A tryptophan, with a glutamate directly after it, marked one edge of a largely helical site on the target, a bacterial Gfo/Idh/MocA-like oxidoreductase N-terminal domain-containing protein. The binder was a 113-residue nanobody (VHH). All structures here were computed, and every change in binding was a prediction rather than a measurement.

Target sequence: MKVGLIGAGLQARRRARTLNGAELAMIAAANWDEAKLLADEVGCEATANWEEVVERADVEVVIVCTPPHLHAPISIAAMRAGKHVLCEKPLARVPEEAEEIVDVARETKMKLKCGFNLRHHRAIRQAREWLEQGAIGDLGFIR

Starting nanobody: QVQLQESGGGLVQAGGSLRLSCAASGNSFDLYFVGWYRQAPGKEREFVAAILKSGLAFYADSVKGRFTISRDNAKNTVYLQMNSLKPEDTAVYYCASRGRRYWGQGTQVTVSS

Numbering runs sequentially along each chain, with no antibody scheme. The site had a mostly nonpolar middle (P73, I76, A77, A81) flanked by acidic residues: E51 and E55 near W50 on one side, and a cluster from E96 to E107 on the other. Each step made a substitution in the template, meaning the best design up to that point, and was judged against it.

## Step 1: R101→K

For the R101→K variant, the interface with the target was predicted to bind worse. R101, in CDR3, had only grazed the target's V94, and with lysine the complex could not be placed reliably. Lysine keeps the charge, so arginine's reach or broader hydrogen-bonding head may have mattered, though so faint a contact explained little. The starting design remained the template.

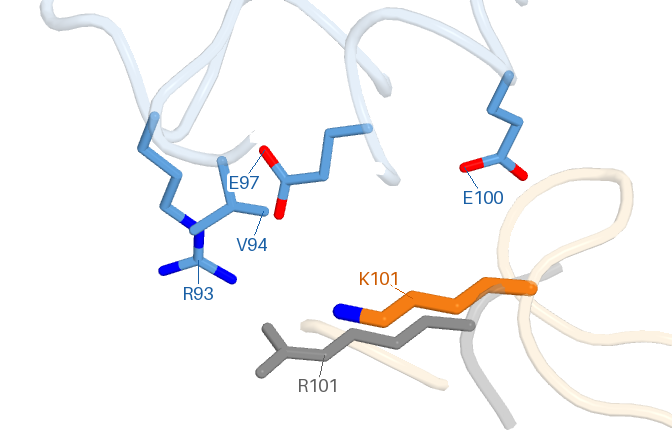
R101→K near target R93, V94, E97 and E100, with the old side chain gray, the new one orange and target residues blue. Only one of the repeated predictions is pictured each time, with dashes for its possible hydrogen bonds; only those that persist from model to model count as bonds in the text.

## Step 2: F33→M

The predicted consequence of F33→M for complex formation was a large gain. In CDR1, F33 had rested against the target's I76, whereas methionine reached both I76 and A77. A flexible nonpolar chain probably fitted this helix face better than a rigid ring. Binder F29 lost its contact with target H69, and binder R100 its packing against D103, but the variant became the template.

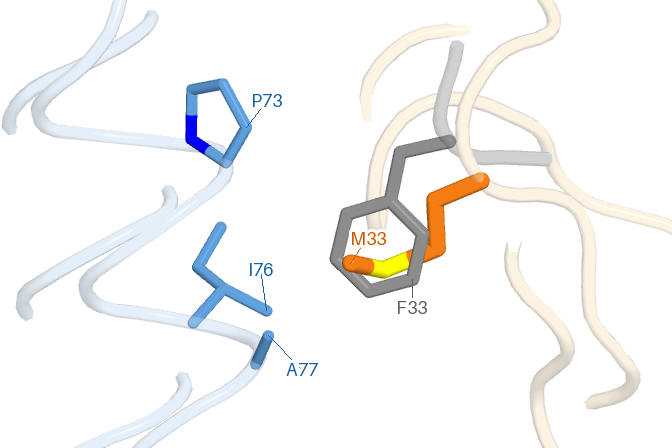
F33→M beside target P73, I76 and A77.

## Step 3: L56→S

Our model suggested that L56→S greatly hindered recognition of the target. This CDR2 leucine had lain against the target's E51 and E55, and the serine variant had no dependable binding geometry. Glutamates have nonpolar stems beneath their charged tips, and serine was probably too short and polar to cover them. L56 was kept.

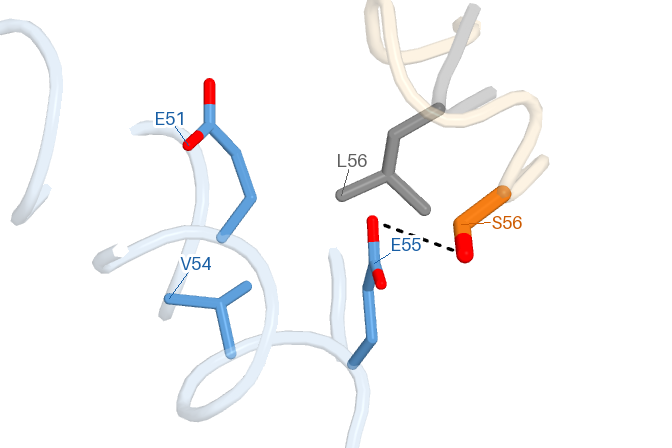
L56→S beside target E51, V54 and E55.

## Step 4: L31→S

With L31→S, the interface was expected to bind worse. Neither leucine nor serine at this CDR1 position touched the target consistently, so the contacts did not explain the result. An effect on the shape of the loop was one possibility. The template was unchanged.

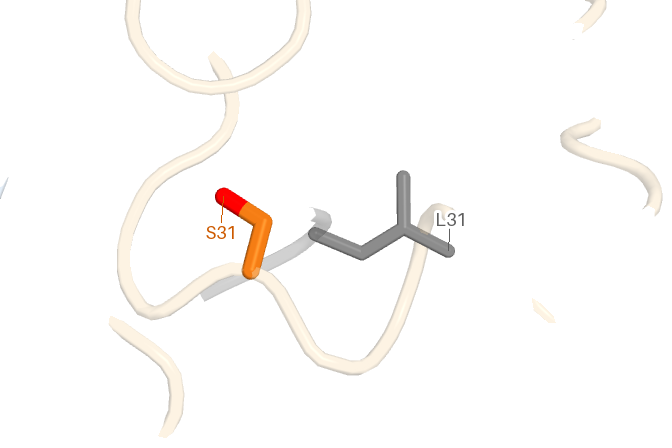
L31→S, with the old binder laid onto the new pose and no target residue close enough to draw.

## Step 5: V34→P

V34→P came with a large predicted loss in complex formation. This CDR1 position made no lasting target contact before or after. Proline restricts the backbone and removes an amide hydrogen, so it may have distorted the strand that presented the neighboring M33. Valine stayed.

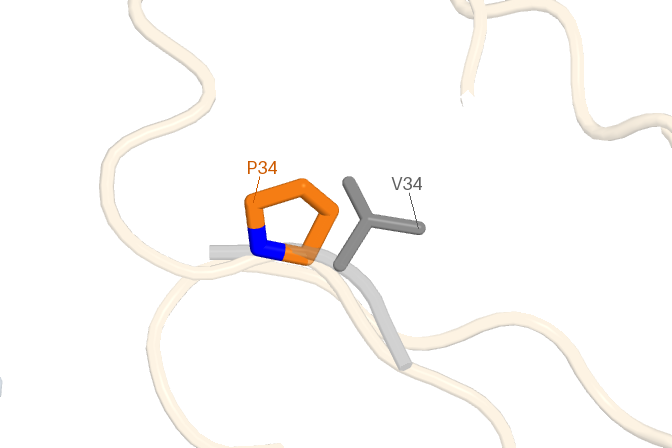
V34→P, with no target residue close enough to draw.

## Step 6: F58→V

The model indicated that F58→V severely impaired recognition. The CDR2 ring had spanned the target's V54, A77, R80 and A81, and with valine no reliable pose emerged. Small alanines leave room for a bulky partner, and the short valine probably left that space unfilled. The substitution was dropped.

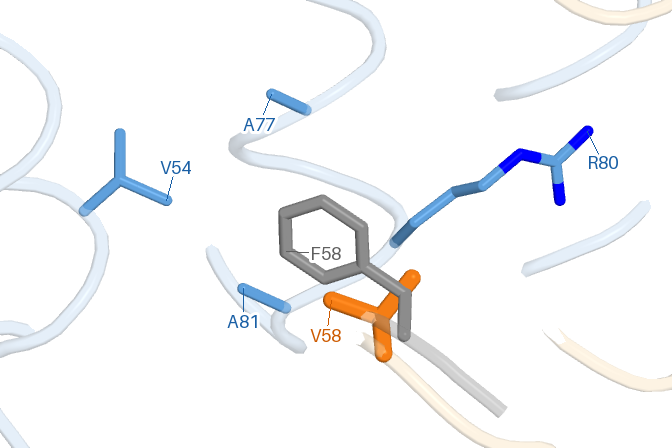
F58→V among target V54, A77, R80 and A81.

## Step 7: R98→D

For the R98→D variant, predicted binding was worse. R98, in CDR3, had formed a salt bridge with the target's E97. Aspartate paired with the target's R93 instead, and the nanobody shifted. Binder M33 traded A77 for P73, framework Y37 moved its hydrogen bond from R80 to E100, and binder R100 gained a backbone hydrogen bond to E100.

The new contacts did not compensate, plausibly because a negative charge was unwelcome among so many glutamates. R98 was retained.

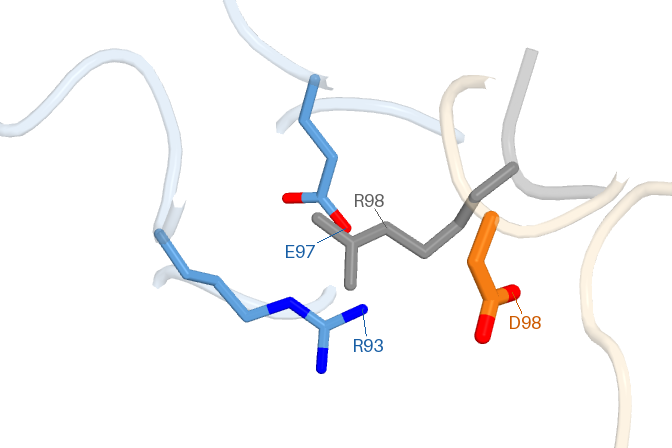
R98→D near target R93 and E97, with the old binder laid onto the new pose.

## Step 8: F58→M

The computed effect of F58→M on complex formation was a large loss. Phenylalanine had covered the target's V54, A77, R80 and A81, while the methionine variant could not be positioned with confidence. Methionine is longer than valine and also nonpolar, which suggested that this patch needed a broad, flat ring as well as hydrophobicity. F58 stayed.

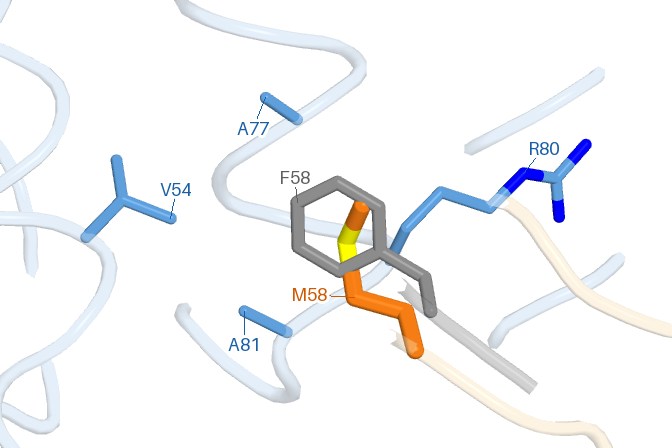
F58→M among target V54, A77, R80 and A81.

## Step 9: M33→V

Our model suggested that M33→V strongly hindered recognition. Methionine had contacted the target's I76 and A77, and valine gave no trustworthy pose. Taken with the earlier phenylalanine, this pointed to a need for both reach and flexibility, which a short, branched side chain lacks. The template kept M33.

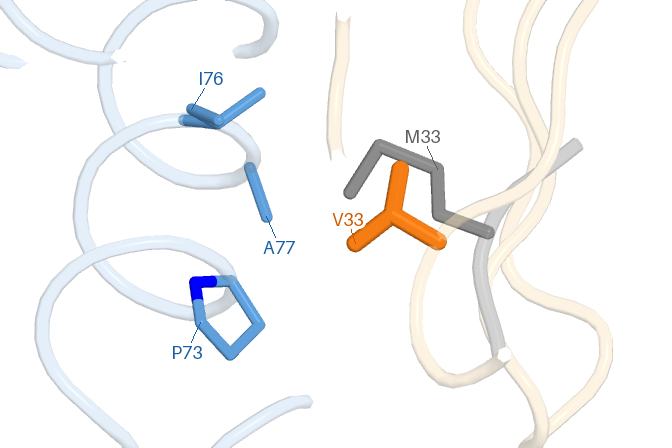
M33→V beside target P73, I76 and A77.

## Step 10: L56→Q

The L56→Q variant was predicted to bind far worse. Leucine's packing against the target's E51 and E55 gave way to an uncertain placement of the binder. Glutamine has the length that serine lacked, so nonpolar character seemed to count here, even against acidic residues. Leucine was kept.

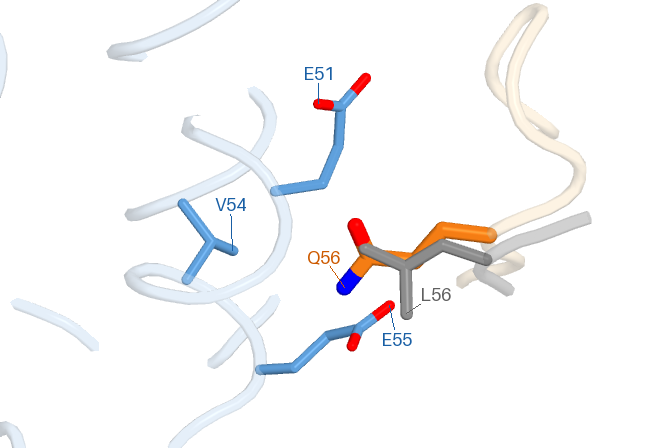
L56→Q beside target E51, V54 and E55.

## Step 11: R100→G

For complex formation, R100→G brought a large predicted gain. This CDR3 arginine had only brushed the target's D103 and E107, and glycine made no steady contact of its own. However, the neighboring binder residue R101 gained a hydrogen bond to the backbone of target E96 and a salt bridge with E99.

Losing a little-used side chain and gaining backbone freedom may have let the loop settle with R101 in the acidic cluster. This variant, carrying F33→M + R100→G, became the template.

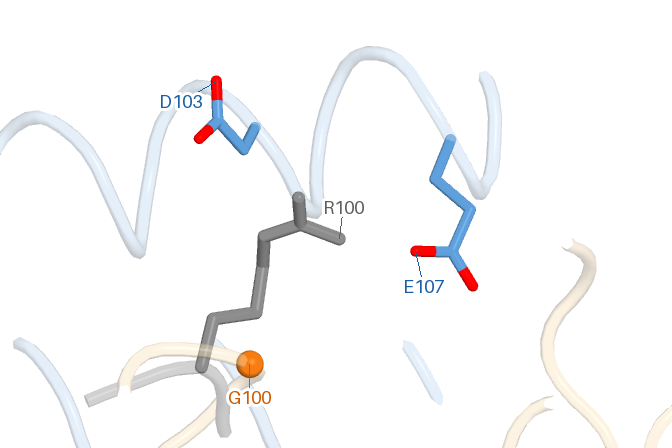
R100→G near target D103 and E107.

## Step 12: F58→H

According to the model, F58→H greatly hindered recognition. In the new template F58 sat against the target's A77, R80 and A81, and with histidine the pose became unreliable. Histidine is flat but smaller and more polar. Together with valine and methionine, it implied that size, ring shape and hydrophobicity were all needed. The template stood.

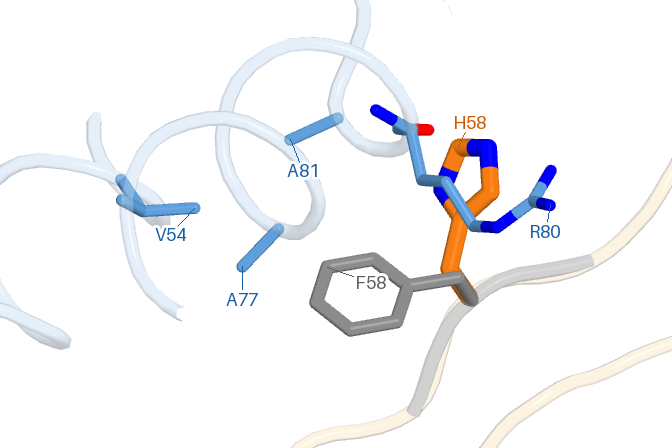
F58→H among target V54, A77, R80 and A81, with the variant laid onto the earlier design's pose.

## Step 13: L56→S

For L56→S, now made in the G100 template, the interface was predicted to bind far worse. Leucine had still rested on the target's E51 and E55, and serine again left the binder without a credible placement. The added CDR3 contacts apparently could not make up for lost packing in CDR2, so L56 remained.

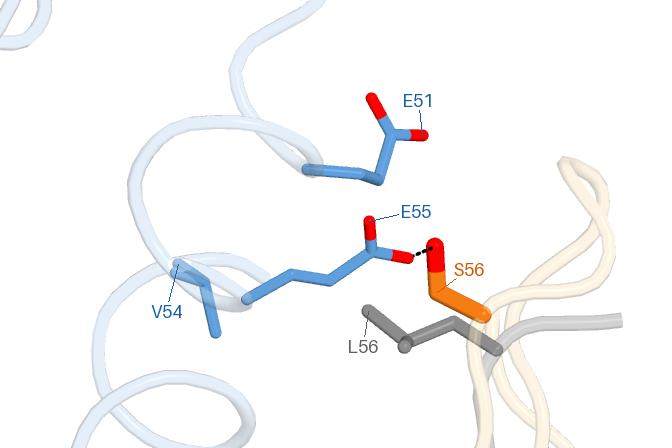
L56→S in the G100 template, beside target E51, V54 and E55.

## Step 14: R98→E

The expected consequence of R98→E for complex formation was a large loss. In this template R98 formed a salt bridge with the target's E100, whereas glutamate lay against P73 in a shifted pose. Binder Y32 picked up W50 and R101 paired with E97, but F29 left P73 and E97, and R101 lost its bond to the E96 backbone.

As with aspartate, repulsion from the acidic cluster was a likely cause. Arginine was kept.

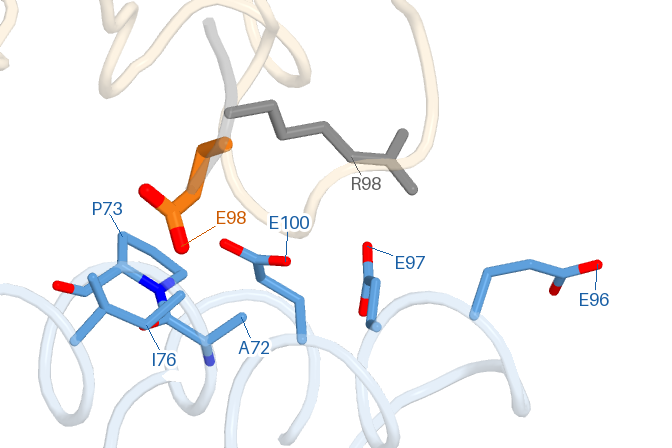
R98→E near target A72, P73, I76, E96, E97 and E100.

## Step 15: F29→G

Our model suggested that F29→G sharply reduced recognition. The CDR1 ring had lain across the target's P73 and E97, and glycine kept no stable contact. The nanobody shifted: its Y32 moved from P73 to A72 and E97, M33 lost A77 and gained E100, and L52 left E51. F29 had probably helped hold the other side chains in register, and it was retained.

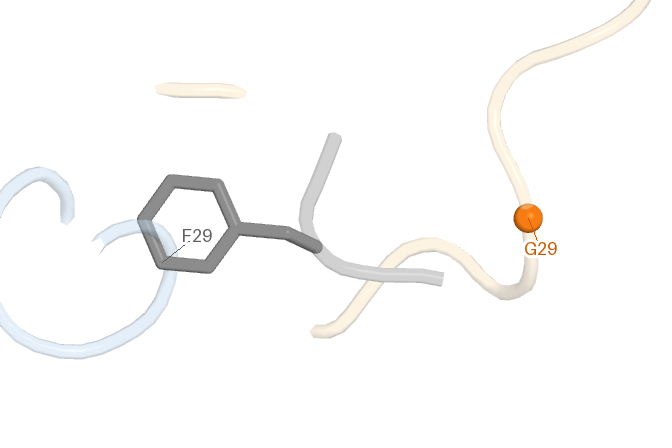
F29→G, with the old binder laid onto the new pose and no target residue close enough to draw.

## The resulting design

The best design was that of step 11, F33→M + R100→G. It was predicted to bind far better than the start, with a confidently modelled interface.

Final nanobody: QVQLQESGGGLVQAGGSLRLSCAASGNSFDLYMVGWYRQAPGKEREFVAAILKSGLAFYADSVKGRFTISRDNAKNTVYLQMNSLKPEDTAVYYCASRGGRYWGQGTQVTVSS

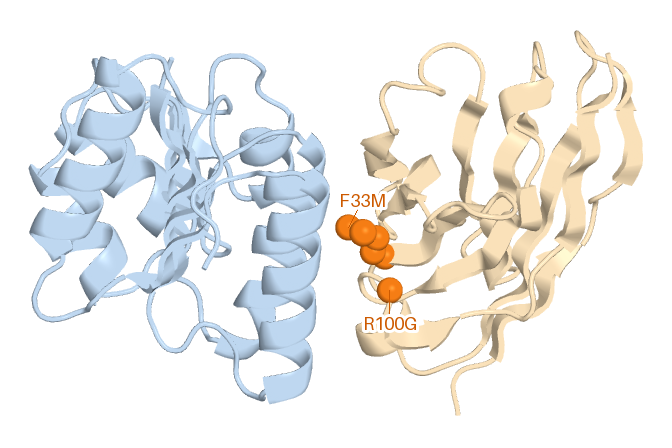
The whole final complex, with the target pale blue, the binder pale orange and side chains that differ from the start as orange spheres.

Across the middle of the site, the predictions favored well-fitted nonpolar side chains: a flexible methionine at binder position 33 against I76 and A77, and phenylalanines at 58 over A77, R80 and A81 and at 29 over P73 and E97. Position 56 did best with leucine along E51 and E55. Binder Y32, Y37, F47, L52 and S54 also made contacts but were never varied.

At the acidic cluster, the predictions favored arginines at binder positions 98 and 101, both pairing with the target's E100 and R101 also with E99, and a glycine at 100 in the same loop. They argued against acids at 98, polar residues at 56, short side chains at 29 or 33, and valine, methionine or histidine at 58. Lysine at 101 was disfavored in the starting design, and serine at 31 and proline at 34 carried predicted costs even without steady target contact.